Scientist: Which surface of the target, a response regulator receiver protein from Cyanophyceae, does this nanobody cover?

Target: MSQILIVEDEARLAAFVKKGLGKSGFDTLVATDGEQAIELAQTSQPDLLLLDLGLPIKNGWQVMQELRSKGEVLPIVIMTARDDNQCKAAALQAGANDYITKPFLFKDLLGCIQAQLEIACKPTILK

Starting binder: QWQLVESGGGLVQAGGSLRLSCTASGFTLRFRNVAWYRQTAGNEREWVAFINGFGFSLYAKSVKGRFTISRDNAKNTVYLQMNSLKPEDTAVYYCATNRPPESSSGRKHWGQGTPVTVSS

Co-folded model of the target and the binder:
Amino acid sequence: MSQILIVEDEARLAAFVKKGLGKSGFDTLVATDGEQAIELAQTSQPDLLLLDLGLPIKNGWQVMQELRSKGEVLPIVIMTARDDNQCKAAALQAGANDYITKPFLFKDLLGCIQAQLEIACKPTILK
Amino acid sequence: QWQLVESGGGLVQAGGSLRLSCTASGFTLRFRNVAWYRQTAGNEREWVAFINGFGFSLYAKSVKGRFTISRDNAKNTVYLQMNSLKPEDTAVYYCATNRPPESSSGRKHWGQGTPVTVSS
Repeated sequence: MSQILIVEDEARLAAFVKKGLGKSGFDTLVATDGEQAIELAQTSQPDLLLLDLGLPIKNGWQVMQELRSKGEVLPIVIMTARDDNQCKAAALQAGANDYITKPFLFKDLLGCIQAQLEIACKPTILK
Repeated sequence: QWQLVESGGGLVQAGGSLRLSCTASGFTLRFRNVAWYRQTAGNEREWVAFINGFGFSLYAKSVKGRFTISRDNAKNTVYLQMNSLKPEDTAVYYCATNRPPESSSGRKHWGQGTPVTVSS
């Protein structure tokens, strides 16, 4: 069972994502700030990090940079309210694997996570 | 039968160059993060370089400017080009990628390693 570390300080969003991923067969953990995210990434060994950039204490940019500079290879999917090419490019340069723009549909988040874990469904048949 | 195989190591004089290869079989490295590490006897593995699925790369301070990580998805291979080699670069070099989808232990999937010796 793949384990997802959800890093999000907004409780309603974190609960929504946790519930949806649980129903989709994932084990989940929640961190509400960047220091907790680093600690849990090291101690719980998750398969993927779902990371909000706007975290208290240590923001998502700092979390990502710290994990990558330590050689962590786990996939990181960014959650962000910003939908511009500069933010997307900066996230990739900091070591992110993908991003999703808030607000998002759960199915779109699930698709991003599955693609990063190589458990995505077979290609859709075109009409 | 998921395997990573490192190759390209050997003996080289200081100032020389080597290119290491990390080739996957049984799964694709496309879209995967890959990192290179090195290890000397009695020590923990030391991170060297990282590349994500889009080709963005990061390097340890000790190798920045001398080593280049790259990927060739058609060959299912990630390379580490090592230039201006120093005796302190002597180590066994390993590549690793994020854990396979099945719930096996560990967060990384490792190769067997390729030894590099840099003589003075």

Colleague: A patch of loops and adjoining helices. Target V73, P75 and L92 offer nonpolar surface, alongside polar N97 and charged R68, E72 and E118. Numbering is sequential along each chain, with no antibody scheme. All structures and binding effects here are computed predictions, not experimental findings.

Scientist: The first design has A35→F in CDR1 and T97→W in CDR3. Both original residues graze target V73, and binder A35 also brushes target G71. Which way does predicted binding move?

Colleague: Sharply downward, with no reliable bound arrangement. Two large rings may not fit so close to the target loop, though either could be responsible.

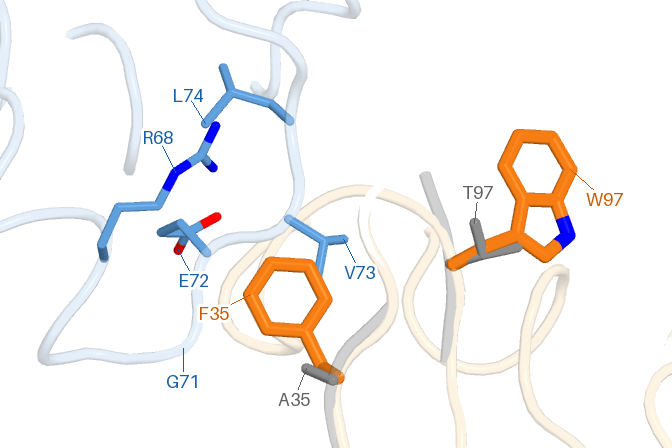
A35→F and T97→W laid onto the earlier pose near target G71 and V73, with old side chains gray, new ones orange and target residues blue. Only one of the repeated predictions is pictured each time, with dashes for its possible hydrogen bonds; the discussion ignores those that don't recur across predictions.

Scientist: From the start again, take R32→Y and R107→L. Binder R32 forms a salt bridge with target E118, while binder R107 pairs with target E72 and rests against Q45. Should I expect a boost?

Colleague: No, expect a steep decline. The binder cannot be placed with confidence, perhaps because neither replacement can pair its charge with a glutamate.

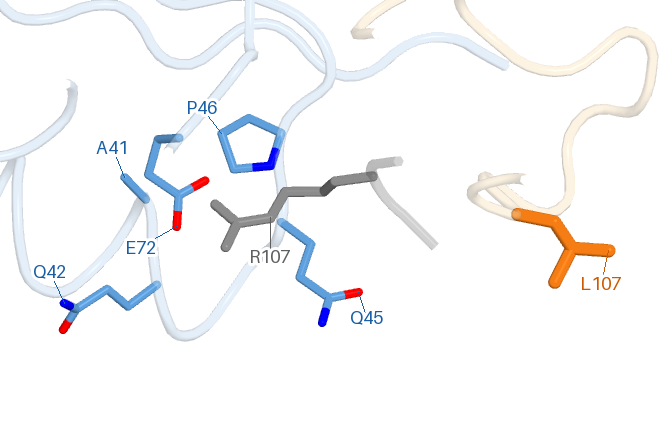
R107→L laid onto the earlier pose near target Q45 and E72.

Scientist: How does a design with A35→S, F50→Y and N98→D stack up against the start? All three original residues meet target V73, and they also reach target G71, R68 and P75, respectively.

Colleague: Far behind in the predictions, with its placement uncertain. Each swap adds polarity around a valine, and burying hydroxyls or a charge there is plausibly costly.

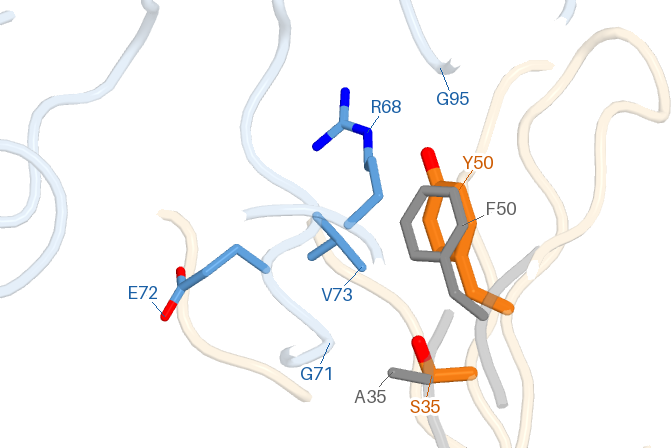
F50→Y and A35→S near target R68, G71 and V73.

Scientist: Consider P100→L and R107→Y in CDR3. The proline has no stable contact, and the arginine meets target Q45 and E72. Is predicted binding worse than at the start?

Colleague: No, it is better, making this the best design so far. Binder Y107 lies against both target residues and hydrogen-bonds to E72. Binder L100 brushes target A120, and neighbouring P101 gains contact with target C121. Tyrosine's ring and hydroxyl may compensate for the salt bridge, while removing proline may let the loop resettle. Both swaps carry forward, their effects unseparated.

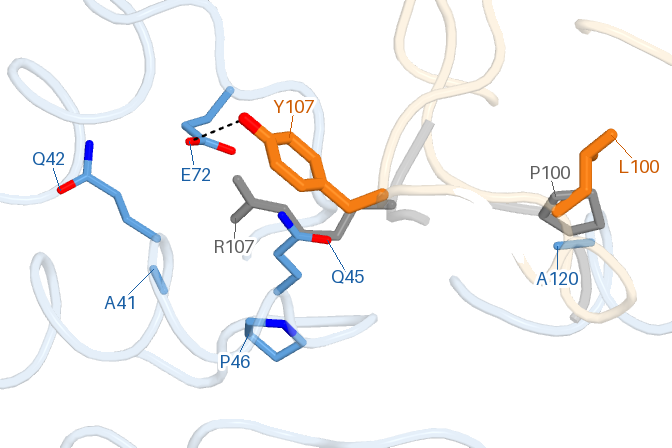
R107→Y and P100→L near target Q45, E72 and A120.

Scientist: Binder R32 now rests on target A120. Would R32→K, with Y107→M replacing that new tyrosine, make the binder better?

Colleague: Probably not; predicted binding is far worse. The lysine only skims target I119 and A120. The methionine meets target Q45 and P46 but loses the hydrogen bond to E72. Either loss could contribute.

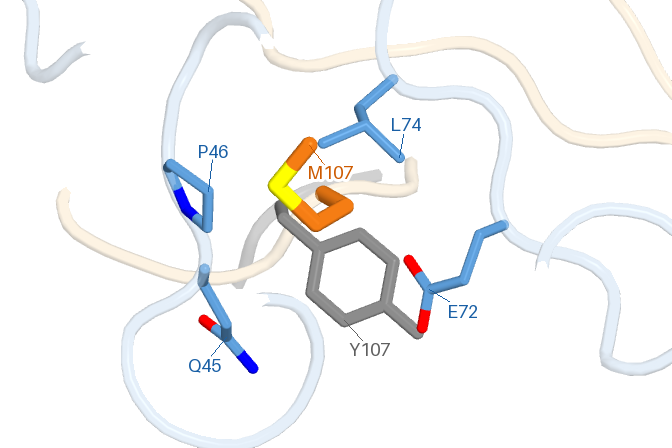
Y107→M near target Q45, P46 and E72.

Scientist: Next come F54→L and L58→I in CDR2, plus P101→R. The phenylalanine grazes target N97, the leucine leans on target R68, and the proline covers target A120 and C121. Which direction does modelled binding take?

Colleague: Upward, so all three stay. Binder L54 meets target L92, I58 adds target A94 to its R68 contact, and R101 retains target C121. The branched side chains may fit the nonpolar helix surface better, but no single swap can take the credit.

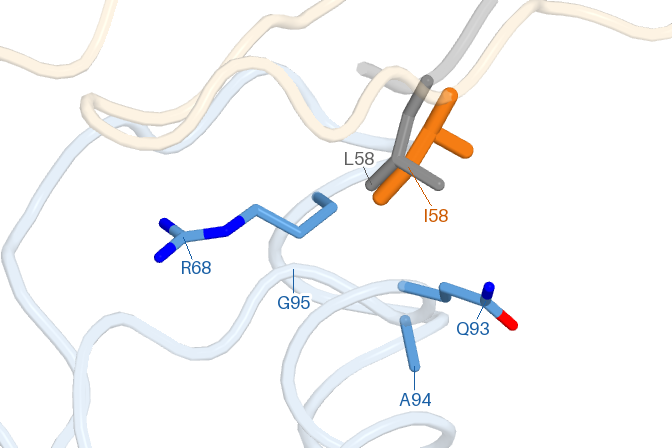
L58→I near target R68 and A94.

Scientist: In CDR1, F31 rests on target I119. Binder N33 sits against target V73, hydrogen-bonding to its backbone and to target N97. Should F31→Y with N33→Q boost binding?

Colleague: No, expect a large drop, and no dependable pose. Glutamine's extra carbon may push the amide past its partners, and tyrosine brings a hydroxyl toward nonpolar surface.

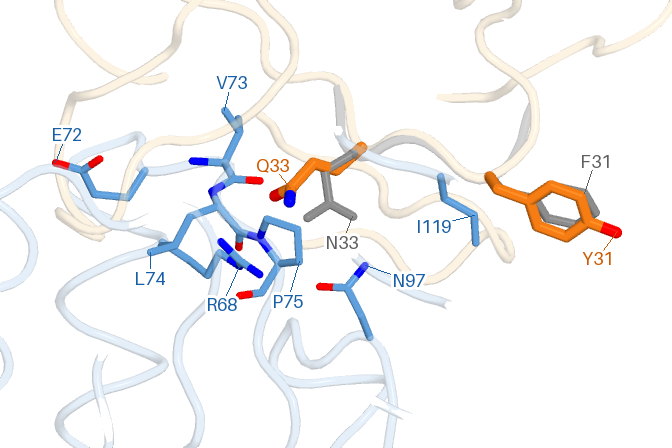
N33→Q and F31→Y laid onto the earlier pose near target V73, N97 and I119.

Scientist: N33→P replaces the same hydrogen-bonding asparagine, and Y107→R replaces a ring now resting on target Q45. How does that pair compare with the best design so far?

Colleague: It is predicted to trail badly, and the complex is unresolved. Proline lacks the side-chain amide and constrains the backbone. Since the starting design accommodates R107, proline is the likelier cause.

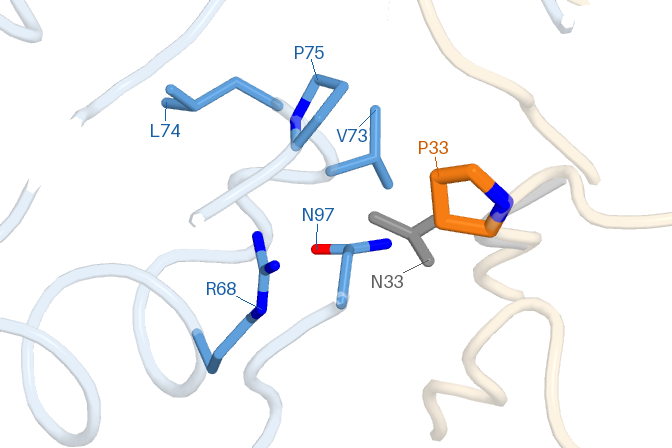
N33→P near target V73 and N97.

Scientist: Binder R30 lightly touches target I119, and N33 still links target V73 and N97. Is a design with R30→P and N33→Q worse at binding?

Colleague: Yes, much worse by prediction, with no trustworthy placement. The longer amide is again suspect, although proline could also distort CDR1.

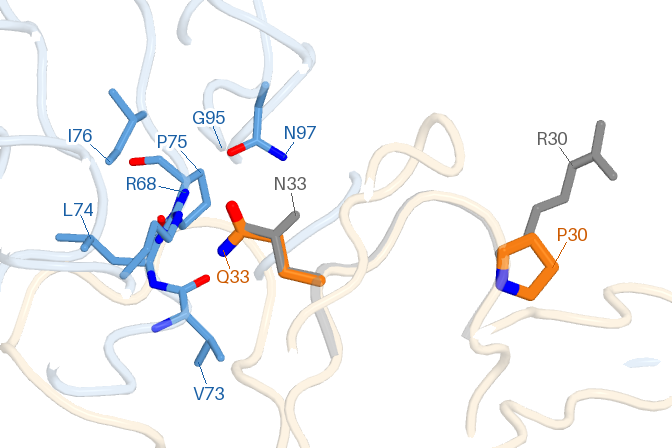
N33→Q and R30→P laid onto the earlier pose near target V73, P75 and N97.

Scientist: Would A35→V with Y107→S improve the binder? The alanine just reaches target V73, and the tyrosine lies on target Q45.

Colleague: Probably not; computed binding is far poorer. Valine presses against target G71 and V73, and serine retains target Q45. Binder W47 gains a hydrogen bond to the backbone of target S69, but binder F50 loses target V73. Extra bulk may displace a useful neighbour, while serine offers less surface than tyrosine.

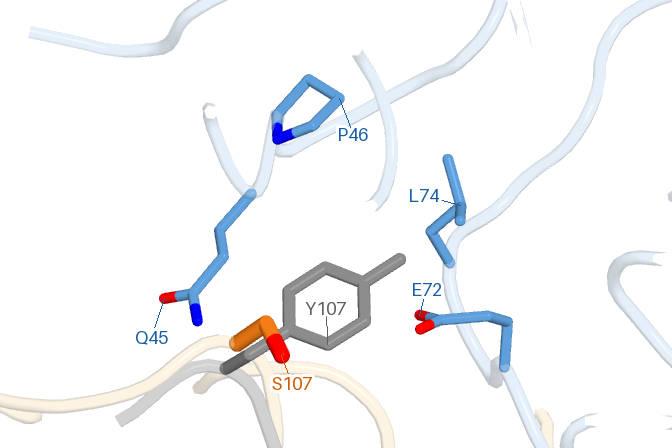
Y107→S near target Q45 and E72.

Scientist: F31→P and F50→D replace one ring on target I119 and another on target R68 and V73. Where does predicted binding go?

Colleague: Far downward, leaving no convincing pose. Aspartate could in principle pair with arginine, but probably cannot replace the ring's broad packing. Proline may also bend CDR1 unfavorably.

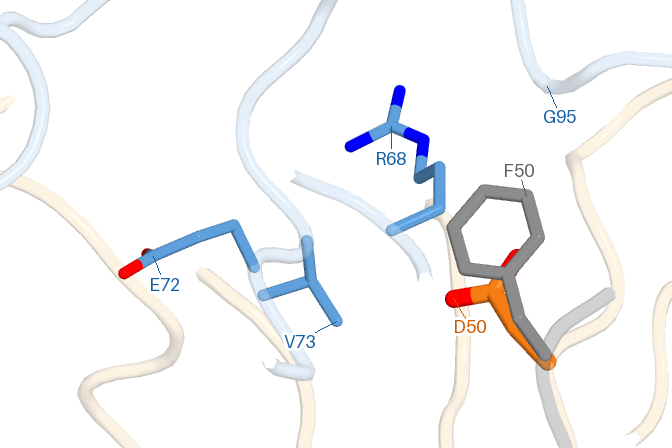
F50→D laid onto the earlier pose near target R68 and V73.

Scientist: Should I expect a gain from F31→I alone, at that same contact with target I119?

Colleague: Yes, a gain is predicted, and this becomes the best design so far. Isoleucine still meets target I119, so the contacts do not explain the difference. Its shape may simply fit better.

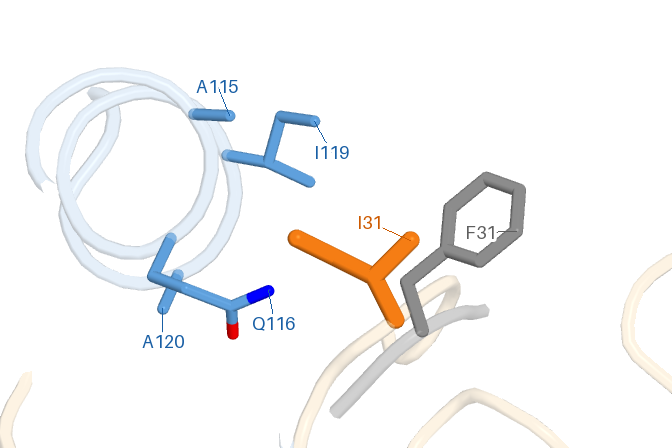
F31→I near target A115 and I119.

Scientist: How do I31→L and N33→S together measure up? The isoleucine touches target I119, and the asparagine bonds to target V73 and N97.

Colleague: Far behind, as modelled. Leucine meets target A115 instead. Serine keeps the hydrogen bond to target N97 but loses both the packing and the backbone bond at V73. It may be too short to span both partners, though the leucine could matter too.

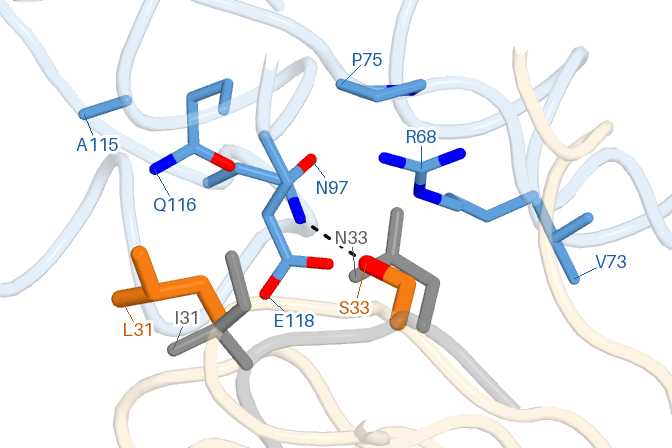
N33→S and I31→L near target V73, N97 and A115.

Scientist: Take S57→T, E102→G and S105→G. Binder S57 brushes target Q93, E102 skims target K122, P123 and T124, and binder S105 has no lasting contact. Is predicted binding worse?

Colleague: No, it is about equivalent, and the swaps are not kept. None of the replacements holds a contact, suggesting that those glancing interactions contribute little here.

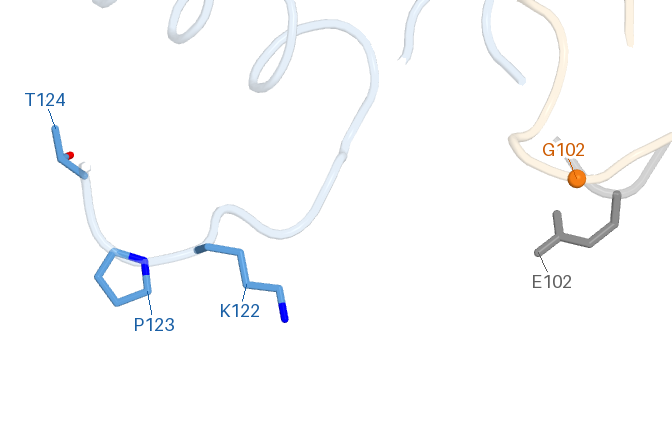
E102→G near target K122, P123 and T124.

Scientist: Would T97→A and S103→D make the binder better? The threonine grazes target V73, and the serine has no regular partner.

Colleague: Probably, yes; it is predicted to be far better, and both stay. Alanine still grazes target V73 and aspartate finds no steady partner, but the binder shifts. Its T28 and L100 now rest on target I119, and R101 hydrogen-bonds to the backbone of target S24. Binder L54 loses target L92, and K108 loses target V73 and its salt bridge with E72. The benefit seems indirect, through repositioning, and either swap could drive it.

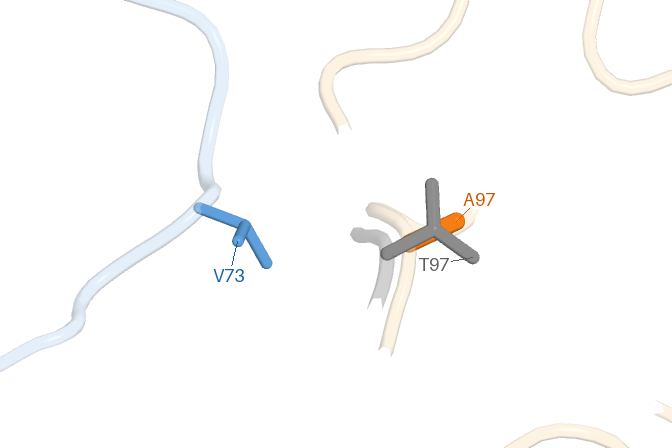
T97→A near target V73.

Scientist: Which design is best overall?

Colleague: That one, with a confidently modelled interface and predicted binding far above the start. It carries F31→I, F54→L, L58→I, T97→A, P100→L, P101→R, S103→D and R107→Y.

Final binder: QWQLVESGGGLVQAGGSLRLSCTASGFTLRIRNVAWYRQTAGNEREWVAFINGLGFSIYAKSVKGRFTISRDNAKNTVYLQMNSLKPEDTAVYYCAANRLREDSSGYKHWGQGTPVTVSS

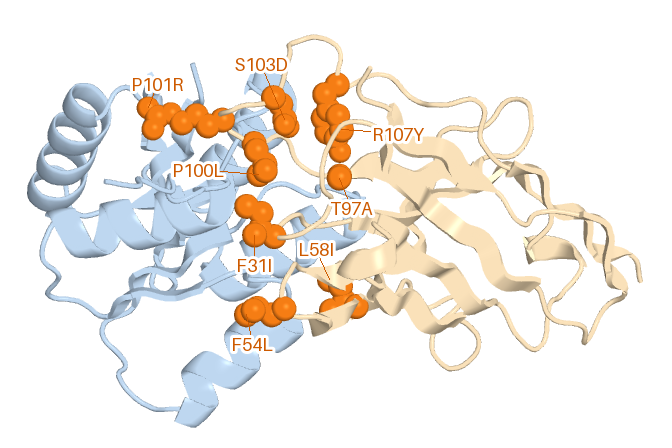
The final complex, with the target pale blue, the binder pale orange and side chains that differ from the start as orange spheres.

Scientist: What does this target want from a binder?

Colleague: The predictions favor well-placed hydrogen bonds amid nonpolar packing. Binder N33 links the backbone of target V73 with N97, while binder Y37 and N52 bond to the backbones of target G71 and A96. Binder W47, F50 and I58 surround target R68, F56 covers target L92 and Q93, and binder N98 covers target V73 and P75.

Target I119 suits the branched side chains of binder T28, I31 and L100, with F31→I the only gain isolated to one swap. Binder R101 supplies a salt bridge to target E118 and hydrogen bonds to the backbones of target S24, G25 and L117. Binder E102, dispensable earlier, now bonds to the backbone of target I119.

The favored design keeps binder positions 35 and 97 small, and retains R32 and Y107, although neither is a main final contact. The predictions argue against replacing binder N33, making F50 more polar, enlarging A35 or putting proline in CDR1, with the caution that each of those swaps comes paired with others.